Client: The target is Thioesterase putative domain-containing protein, from bacteria: MSTESQELEFLSWLQQKIPLLQHMGIQSLAFDRQKLSLRAALAENINDKGTGFGGSMSALGTLSGWALVTLALRQQLGDYDVVIRDSQMHYLAPATADLRCVVEMPAARQWQGFADRLKQKGRARIALQVQVYSAQVLVFSMDANYTALQKTI

The starting nanobody is: QVQLQESGGGLVQPGGSLRLSCTASESLDSLVSMGWYRQISGKERELVARIFLKLNITDYSDSVKGRFTITRDNTKNTVYLQMNSLKRGDTAVYYCNARVSESFKLKDIWGQGTQVTVSS

The two are predicted to dock like this:
């Protein structure tokens, strides 16, 4: 199964599990083990002025960070519950075109420490930065902390 | 699909040693983890040892810590389980496991099983 086909399956699954996402104009999600990118249409995410809605960018950013942690863990360790713990948003410029969220993997040392703690303790936190671009302009950024948890059964 | 070739095993006295081998048909770097589970007669299959191949994290059951060691040889696509200080309670069928990530799902691939018998 091609990488592109796998990403489409993941996005379809997400939209079924998180119904709000069906309304957010998400066009694609791609992850190459170093960077996650998510594209969404401006039209479904406008404010009262016709530019990008801050709430949408916050939601799409949160989703993008969540997806990076979830997919990287599935490729390297296993299936974990991932939740956002806190975040701080920076609204930098009006978004006048479609939205592109970008999240890079944390530094290898930071990620390794996170994975070690998660395996040993059953929970760990990781900090990420999410960037949202519109027409190649950085319009929004988010500093976020996620918690990964061993699934309880 | 990944294929696993197991070797090793057999009959050994208490306190003895054995080494199990498991060779994957693909590069170890393409796998999430490799390791062994065992099935003691009348019990469910249980984890013995595994290595998370991209993170190089090892995971051992409490019953084997300090006695068993899992190692890898990337050039042979092989992992090894060194079993020292064997006890009668270690008698079981040992199954090699490889775990792969396909799309969003983890999939387990199992070897045929190798009998280890600890008996005087």
């Amino acid at each position: 199964m091609s990488t592109e086909s796998q990403e489409l399956e993941f996005l379809s699954w997400l939209q079924q599990k998180i119904p709000l996402l069906q309304h957010m104009g998400i066009q694609s999600l791609a992850f190459d083990r170093q960077k996650l990118s998510l594209r969404a249409a401006l039209a479904e995410n406008i404010n009262d002025k016709g530019t990008g809605f801050g709430g949408s960018m916050s939601a799409l950013g949160t989703l993008s960070g969540w997806a990076l942690v979830t997919l990287a863990l599935r490729q390297q360790l296993g299936d974990y519950d991932v939740v956002i713990r806190d975040s701080q948003m920076h609204y930098l410029a009006p978004a006048t075109a479609d939205l592109r969220c970008v999240v890079e993997m944390p530094a290898a040392r930071q990620w390794q420490g996170f994975a070690d703690r998660l395996k040993q303790k059953g929970r760990a936190r990781i900090a990420l930065q999410v960037q949202v671009y519109s027409a190649q302009v950085l319009v929004f950024s988010m500093d976020a902390n996620y918690t990964a948890l061993q699934k309880t059964i | 699909q990944v294929q696993l070739q197991e070797s090793g095993g057999g009959l050994v006295q208490p306190g003895g040693s054995l080494r199990l081998s498991c060779t994957a048909s693909e590069s170890l770097d393409s796998l999430v983890s490799m390791g062994w589970y065992r099935q003691i007669s009348g019990k469910e299959r249980e984890l013995v040892a595994r290595i998370f191949l991209k993170l190089n994290i090892t995971d051992y059951s409490d019953s084997v810590k300090g006695r068993f060691t899992i190692t890898r040889d990337n050039t042979k696509n092989t992992v090894y389980l060194q079993m020292n200080s064997l006890k009668r309670g270690d008698t079981a069928v040992y199954y090699c496991n490889a775990r792969v990530s396909e799309s969003f799902k983890l999939k387990d691939i199992w070897g045929q099983g190798t009998q280890v018998t600890v008996s005087s």

Consultant: All structures and binding effects here are computed, and would need experiments to confirm them.

Client: What verdict would you give Lys54Val, numbering sequentially along each chain?

Consultant: Favourable; predicted binding goes up sharply, and this variant becomes the current lead. In CDR2, Lys54 rests against target Gln76 but puts a positive charge near target Arg33. Valine keeps the Gln76 contact without that charge. Relief of repulsion may contribute, as may valine's compact shape.

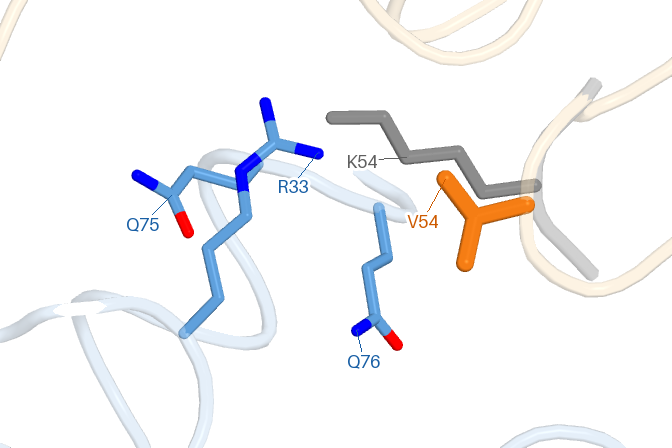
Lys54Val, with the old side chain in gray, the new in orange, and target Arg33, Gln75 and Gln76 in blue. Only one of the repeated predictions is pictured each time, with dashes for its possible hydrogen bonds; the text counts only contacts that most of the models share.

Client: Is the Leu31Tyr variant a stronger binder than the current lead?

Consultant: No, it is predicted to be about equivalent, so leucine stays. Neither side chain at this CDR1 position touches the target consistently, which probably explains why the ring adds nothing.

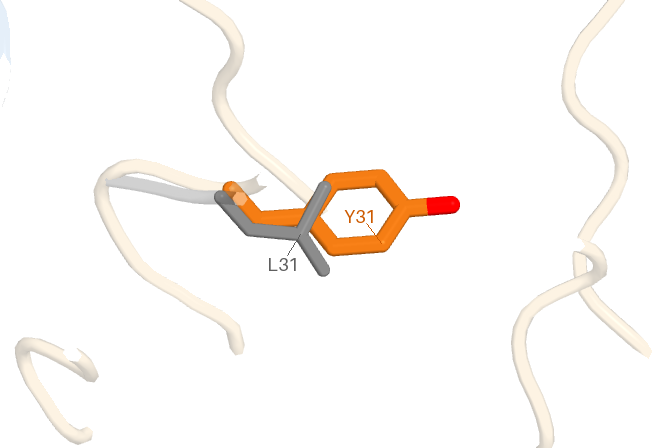
Leu31Tyr, with no target residue near enough to draw.

Client: Does the Ser30Thr variant bind less or more avidly than the current lead?

Consultant: About equally avidly, by prediction, and serine stays. This neighbouring CDR1 position has no lasting contact with the target, with or without the extra methyl group.

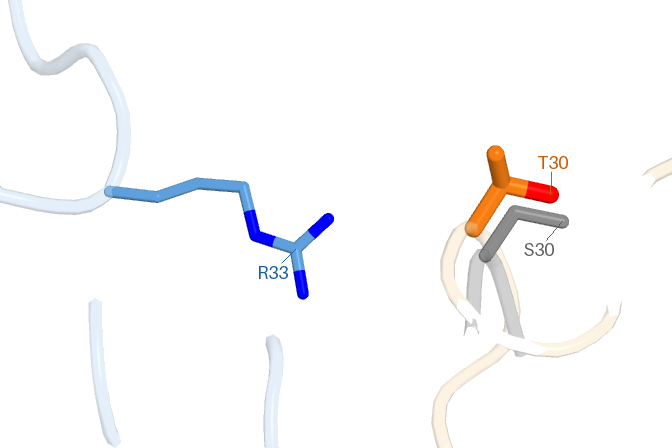
Ser30Thr, shown with target Arg33.

Client: How does the Phe52Trp substitution alter the interaction?

Consultant: The modelled interaction is greatly diminished. Phe52 in CDR2 lies against target Leu77 and Lys119. Tryptophan keeps both and adds a hydrogen bond to the Leu77 backbone, but binder Leu55 loses its packing against target Gln112, and binder Ile57 leaves target Ala115. The larger ring seems to unseat its neighbours.

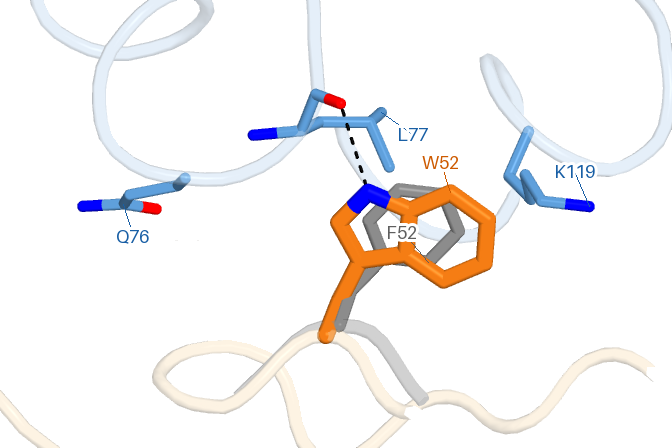
Phe52Trp beside target Gln76, Leu77 and Lys119.

Client: What consequence does Leu55Tyr have for binding?

Consultant: Predicted binding becomes much weaker. Leu55 in CDR2 nestles among target Gln76, Leu77, Gln112 and Ala115, bridging two helices, with a backbone hydrogen bond to Gln112. The tyrosine variant has no reliable modelled arrangement, so I can only infer that its long, rigid side chain fits poorly.

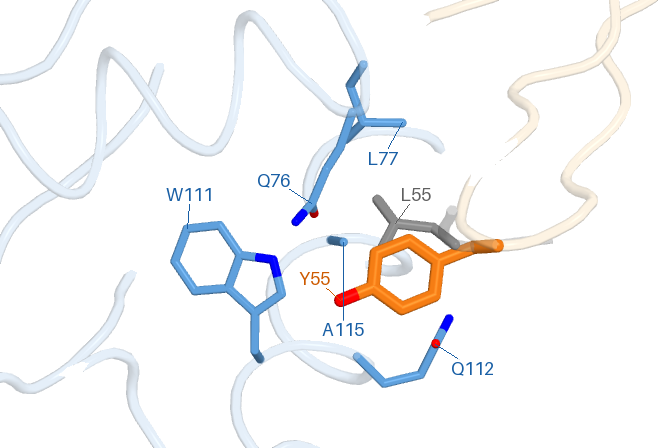
Leu55Tyr with target Gln76, Leu77, Trp111, Gln112 and Ala115.

Client: Is this binder improved by Phe52Leu?

Consultant: It appears not; computed binding worsens greatly. The variant cannot be placed on the target with confidence, so its contacts are unknown. Leucine may be too small to replace the flat ring against target Leu77 and Lys119. Since tryptophan also fares badly, this position seems to need phenylalanine's size and shape.

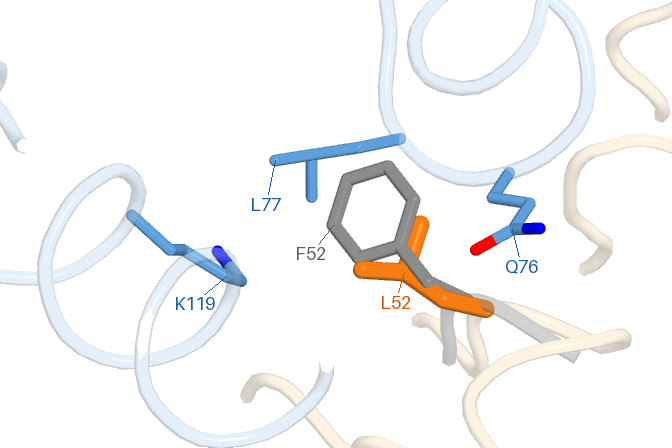
Phe52Leu with target Gln76, Leu77 and Lys119.

Client: What is your verdict on Leu55Ser?

Consultant: Unfavourable; predicted binding goes down steeply, and no trustworthy binding geometry emerges. A small, polar serine probably cannot supply the nonpolar surface that leucine offers target Leu77 and Ala115.

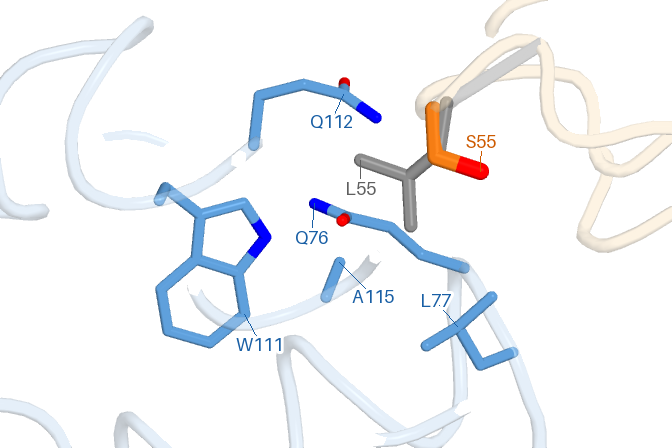
Leu55Ser with target Gln76, Leu77, Trp111, Gln112 and Ala115.

Client: Is the Arg50Asp variant a stronger binder than the current lead?

Consultant: No, it is predicted to be weaker. Arg50 in CDR2 sits near target Lys119, another positive charge, yet the short, negative aspartate forms no stable contact in its place. Packing is also lost between binder Leu55 and target Gln112, and between binder Ser103 and target Gln6. Arginine may support the surrounding interface despite its charge.

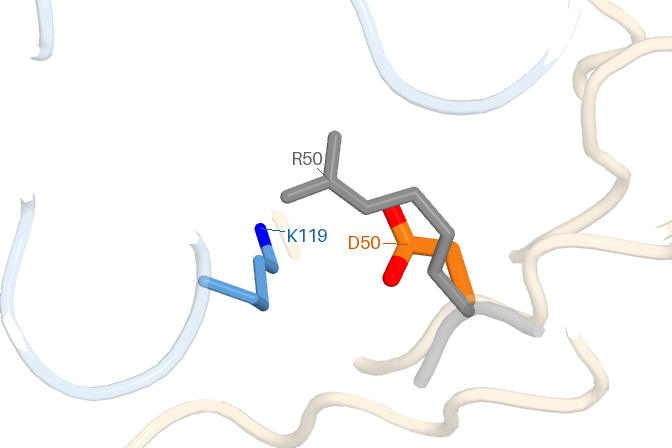
Arg50Asp, shown with target Lys119.

Client: Would the Leu55Gly variant bind less or more avidly than the current lead?

Consultant: Far less avidly, the predictions say, and its placement is uncertain. Glycine removes the side chain that bridges the target's helices and may also loosen CDR2; either could account for the drop.

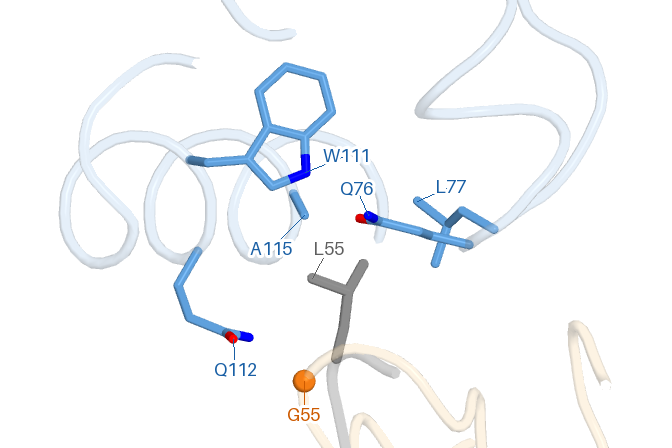
Leu55Gly laid onto the earlier design's pose, with target Gln76, Leu77, Trp111, Gln112 and Ala115.

Client: Tell me how Leu55Trp alters the interaction.

Consultant: The computed interaction is greatly diminished, again without a dependable structure. Tryptophan is hydrophobic but presumably too bulky. With both larger and smaller replacements faring badly, this part of the target seems to select for leucine's shape.

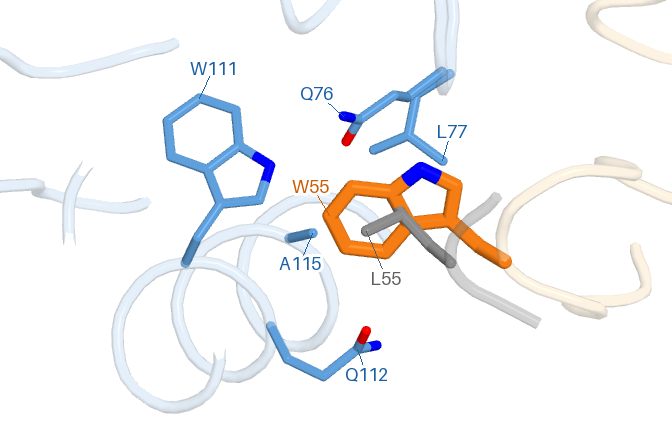
Leu55Trp with target Gln76, Leu77, Trp111, Gln112 and Ala115.

Client: What consequence does Lys105Phe have?

Consultant: Predicted binding becomes stronger, so the current lead now carries Lys54Val+Lys105Phe. Lys105 in CDR3 has no steady partner, whereas phenylalanine meets Phe10 and Trp13 on a target helix. Covering those aromatic side chains plausibly drives the gain. Binder Ser103 and Phe104 also gain packing against target Glu9 and Gln75, respectively.

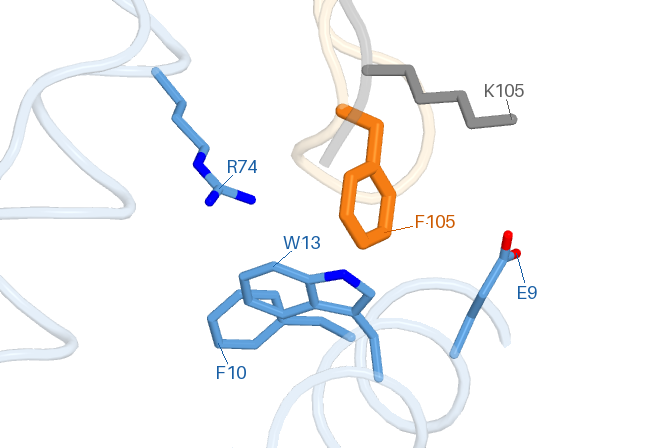
Lys105Phe with target Glu9, Phe10, Trp13 and Arg74.

Client: Is the binder improved by Val54Leu?

Consultant: It appears not; modelled binding worsens greatly. Both residues touch target Gln76, but with leucine, binder Leu55 loses target Ala115 while binder Phe104 gains target Gln6. Those shifts hardly explain so large a drop. Leucine is uncharged too, so valine's advantage probably involves its short, branched shape.

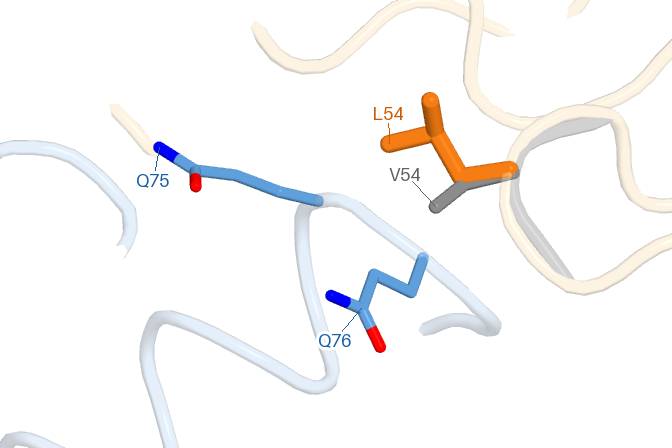
Val54Leu beside target Gln75 and Gln76.

Client: How would you judge Phe104Val?

Consultant: Unfavourable; predicted binding goes down. Phe104 in CDR3 reaches target Glu7, Phe10, Phe31, Leu71 and Gln75, with a backbone hydrogen bond to Arg74. Valine touches only target Phe10 and Trp13, and binder Ile57 and Phe105 lose contacts too. It seems too small to cover this largely hydrophobic patch.

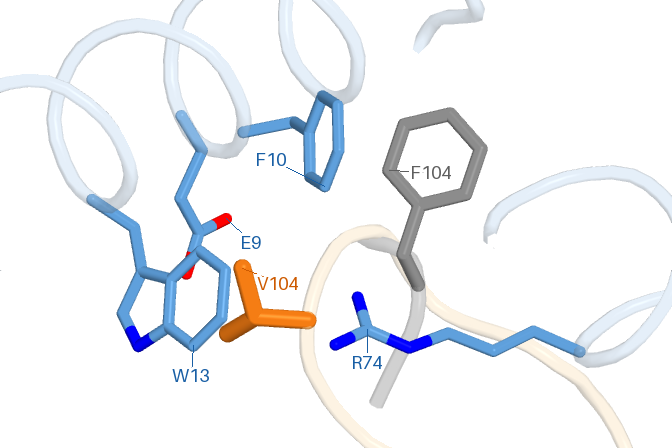
Phe104Val, with the old binder laid onto the new pose, and target Glu9, Phe10, Trp13 and Arg74.

Client: Is the Ser103Asp variant a stronger binder than the current lead?

Consultant: No, it is computed to be much weaker. Ser103 in CDR3 hydrogen-bonds to target Glu9 and, through the backbone, to Gln6. Aspartate bonds instead to target Thr3, with a backbone bond to Gln75, and the losses elsewhere include binder Phe105's contact with target Trp13. A negative charge near target Glu7 and Glu9 may displace the loop.

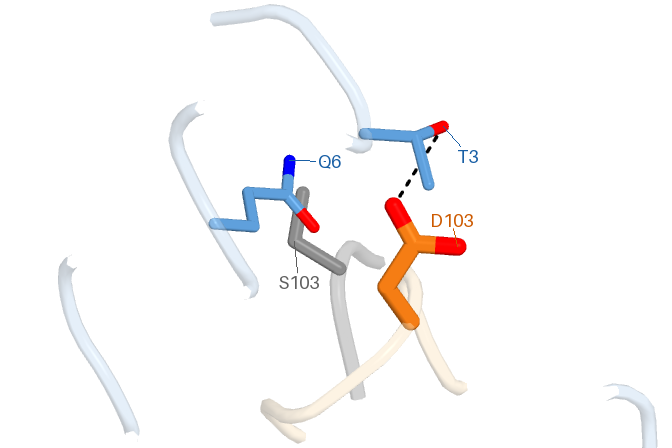
Ser103Asp, with the old binder laid onto the new pose, and target Thr3 and Gln6.

Client: Does the Ser103Phe variant bind less or more avidly than the current lead?

Consultant: More avidly, by prediction, and the substitution joins the current lead. Phenylalanine gives up serine's hydrogen bonds but settles among target Gln6, Glu7, Phe10, Leu29, Phe31 and Leu71, with a backbone hydrogen bond to Gln75. Binder Phe104 shifts from target Glu7 and Gln75 to Trp13, Thr70 and Arg74. Together the rings probably bury more hydrophobic surface.

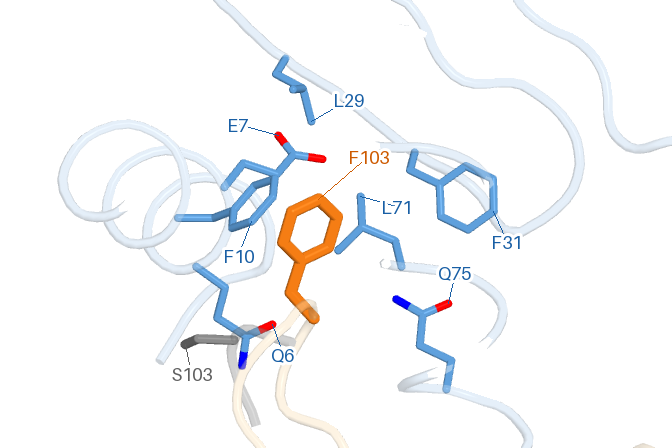
Ser103Phe with target Gln6, Glu7, Phe10, Leu29, Phe31, Leu71 and Gln75.

Client: How does Ser101Phe alter the interaction?

Consultant: The predicted interaction is greatly diminished. Ser101 in CDR3 touches only target Gln75. Phenylalanine adds target Phe31, Leu71 and Arg74, but binder Phe103 loses target Glu7, Phe10 and Leu29. The rings apparently compete for one patch.

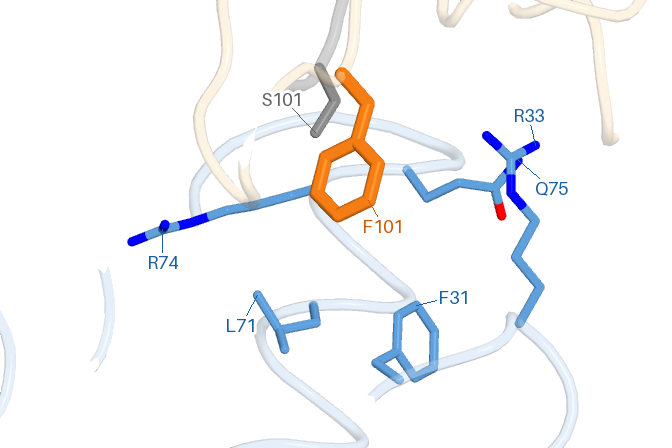
Ser101Phe with target Phe31, Arg33, Leu71, Arg74 and Gln75.

Client: What does Leu106Ser do to binding?

Consultant: Very little; predicted binding is essentially unchanged, and leucine stays. Leu106 in CDR3 leans on target Arg74 and Gly78, and serine loses both. Either those contacts matter little, or shifts elsewhere compensate, such as binder Leu55 regaining target Ala115.

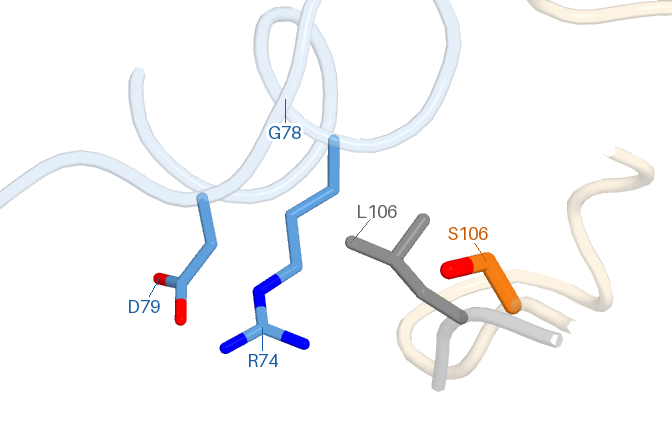
Leu106Ser with target Arg74, Gly78 and Asp79.

Client: Which design is best overall?

Consultant: Lys54Val+Ser103Phe+Lys105Phe, which is predicted to bind far better than the starting nanobody: QVQLQESGGGLVQPGGSLRLSCTASESLDSLVSMGWYRQISGKERELVARIFLVLNITDYSDSVKGRFTITRDNTKNTVYLQMNSLKRGDTAVYYCNARVSEFFFLKDIWGQGTQVTVSS

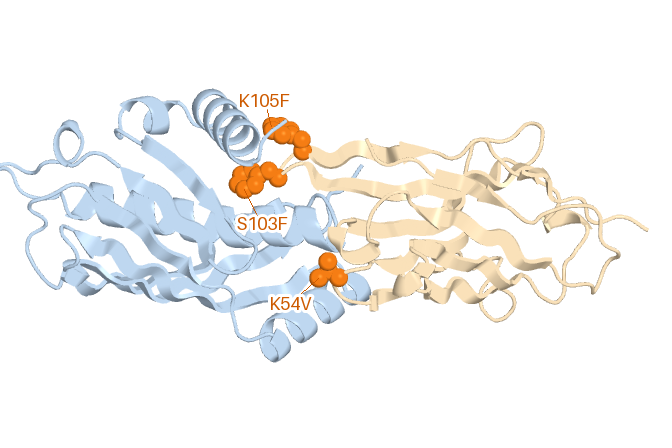
The final complex, with the target pale blue, the binder pale orange, and its Val54, Phe103 and Phe105 side chains as orange spheres.

Client: What does this target want from a binder?

Consultant: The predictions favour two mostly hydrophobic contact areas. In CDR3, phenylalanines at 103, 104 and 105 cover the target surface around Phe10, Trp13, Leu29, Phe31 and Leu71, while a small serine at 101 leaves them room. In CDR2, Phe52, a compact Val54 and Leu55 fit against target Gln76, Leu77, Gln112 and Lys119, and binder Asp59 forms a salt bridge with that lysine.

They disfavour changing side-chain size at binder positions 52 and 55, lengthening 54, shrinking 104, crowding 101, or putting aspartate at 50 or 103. The substitutions at 30, 31 and 106 make little predicted difference. Weigh each new contact against what its neighbours lose.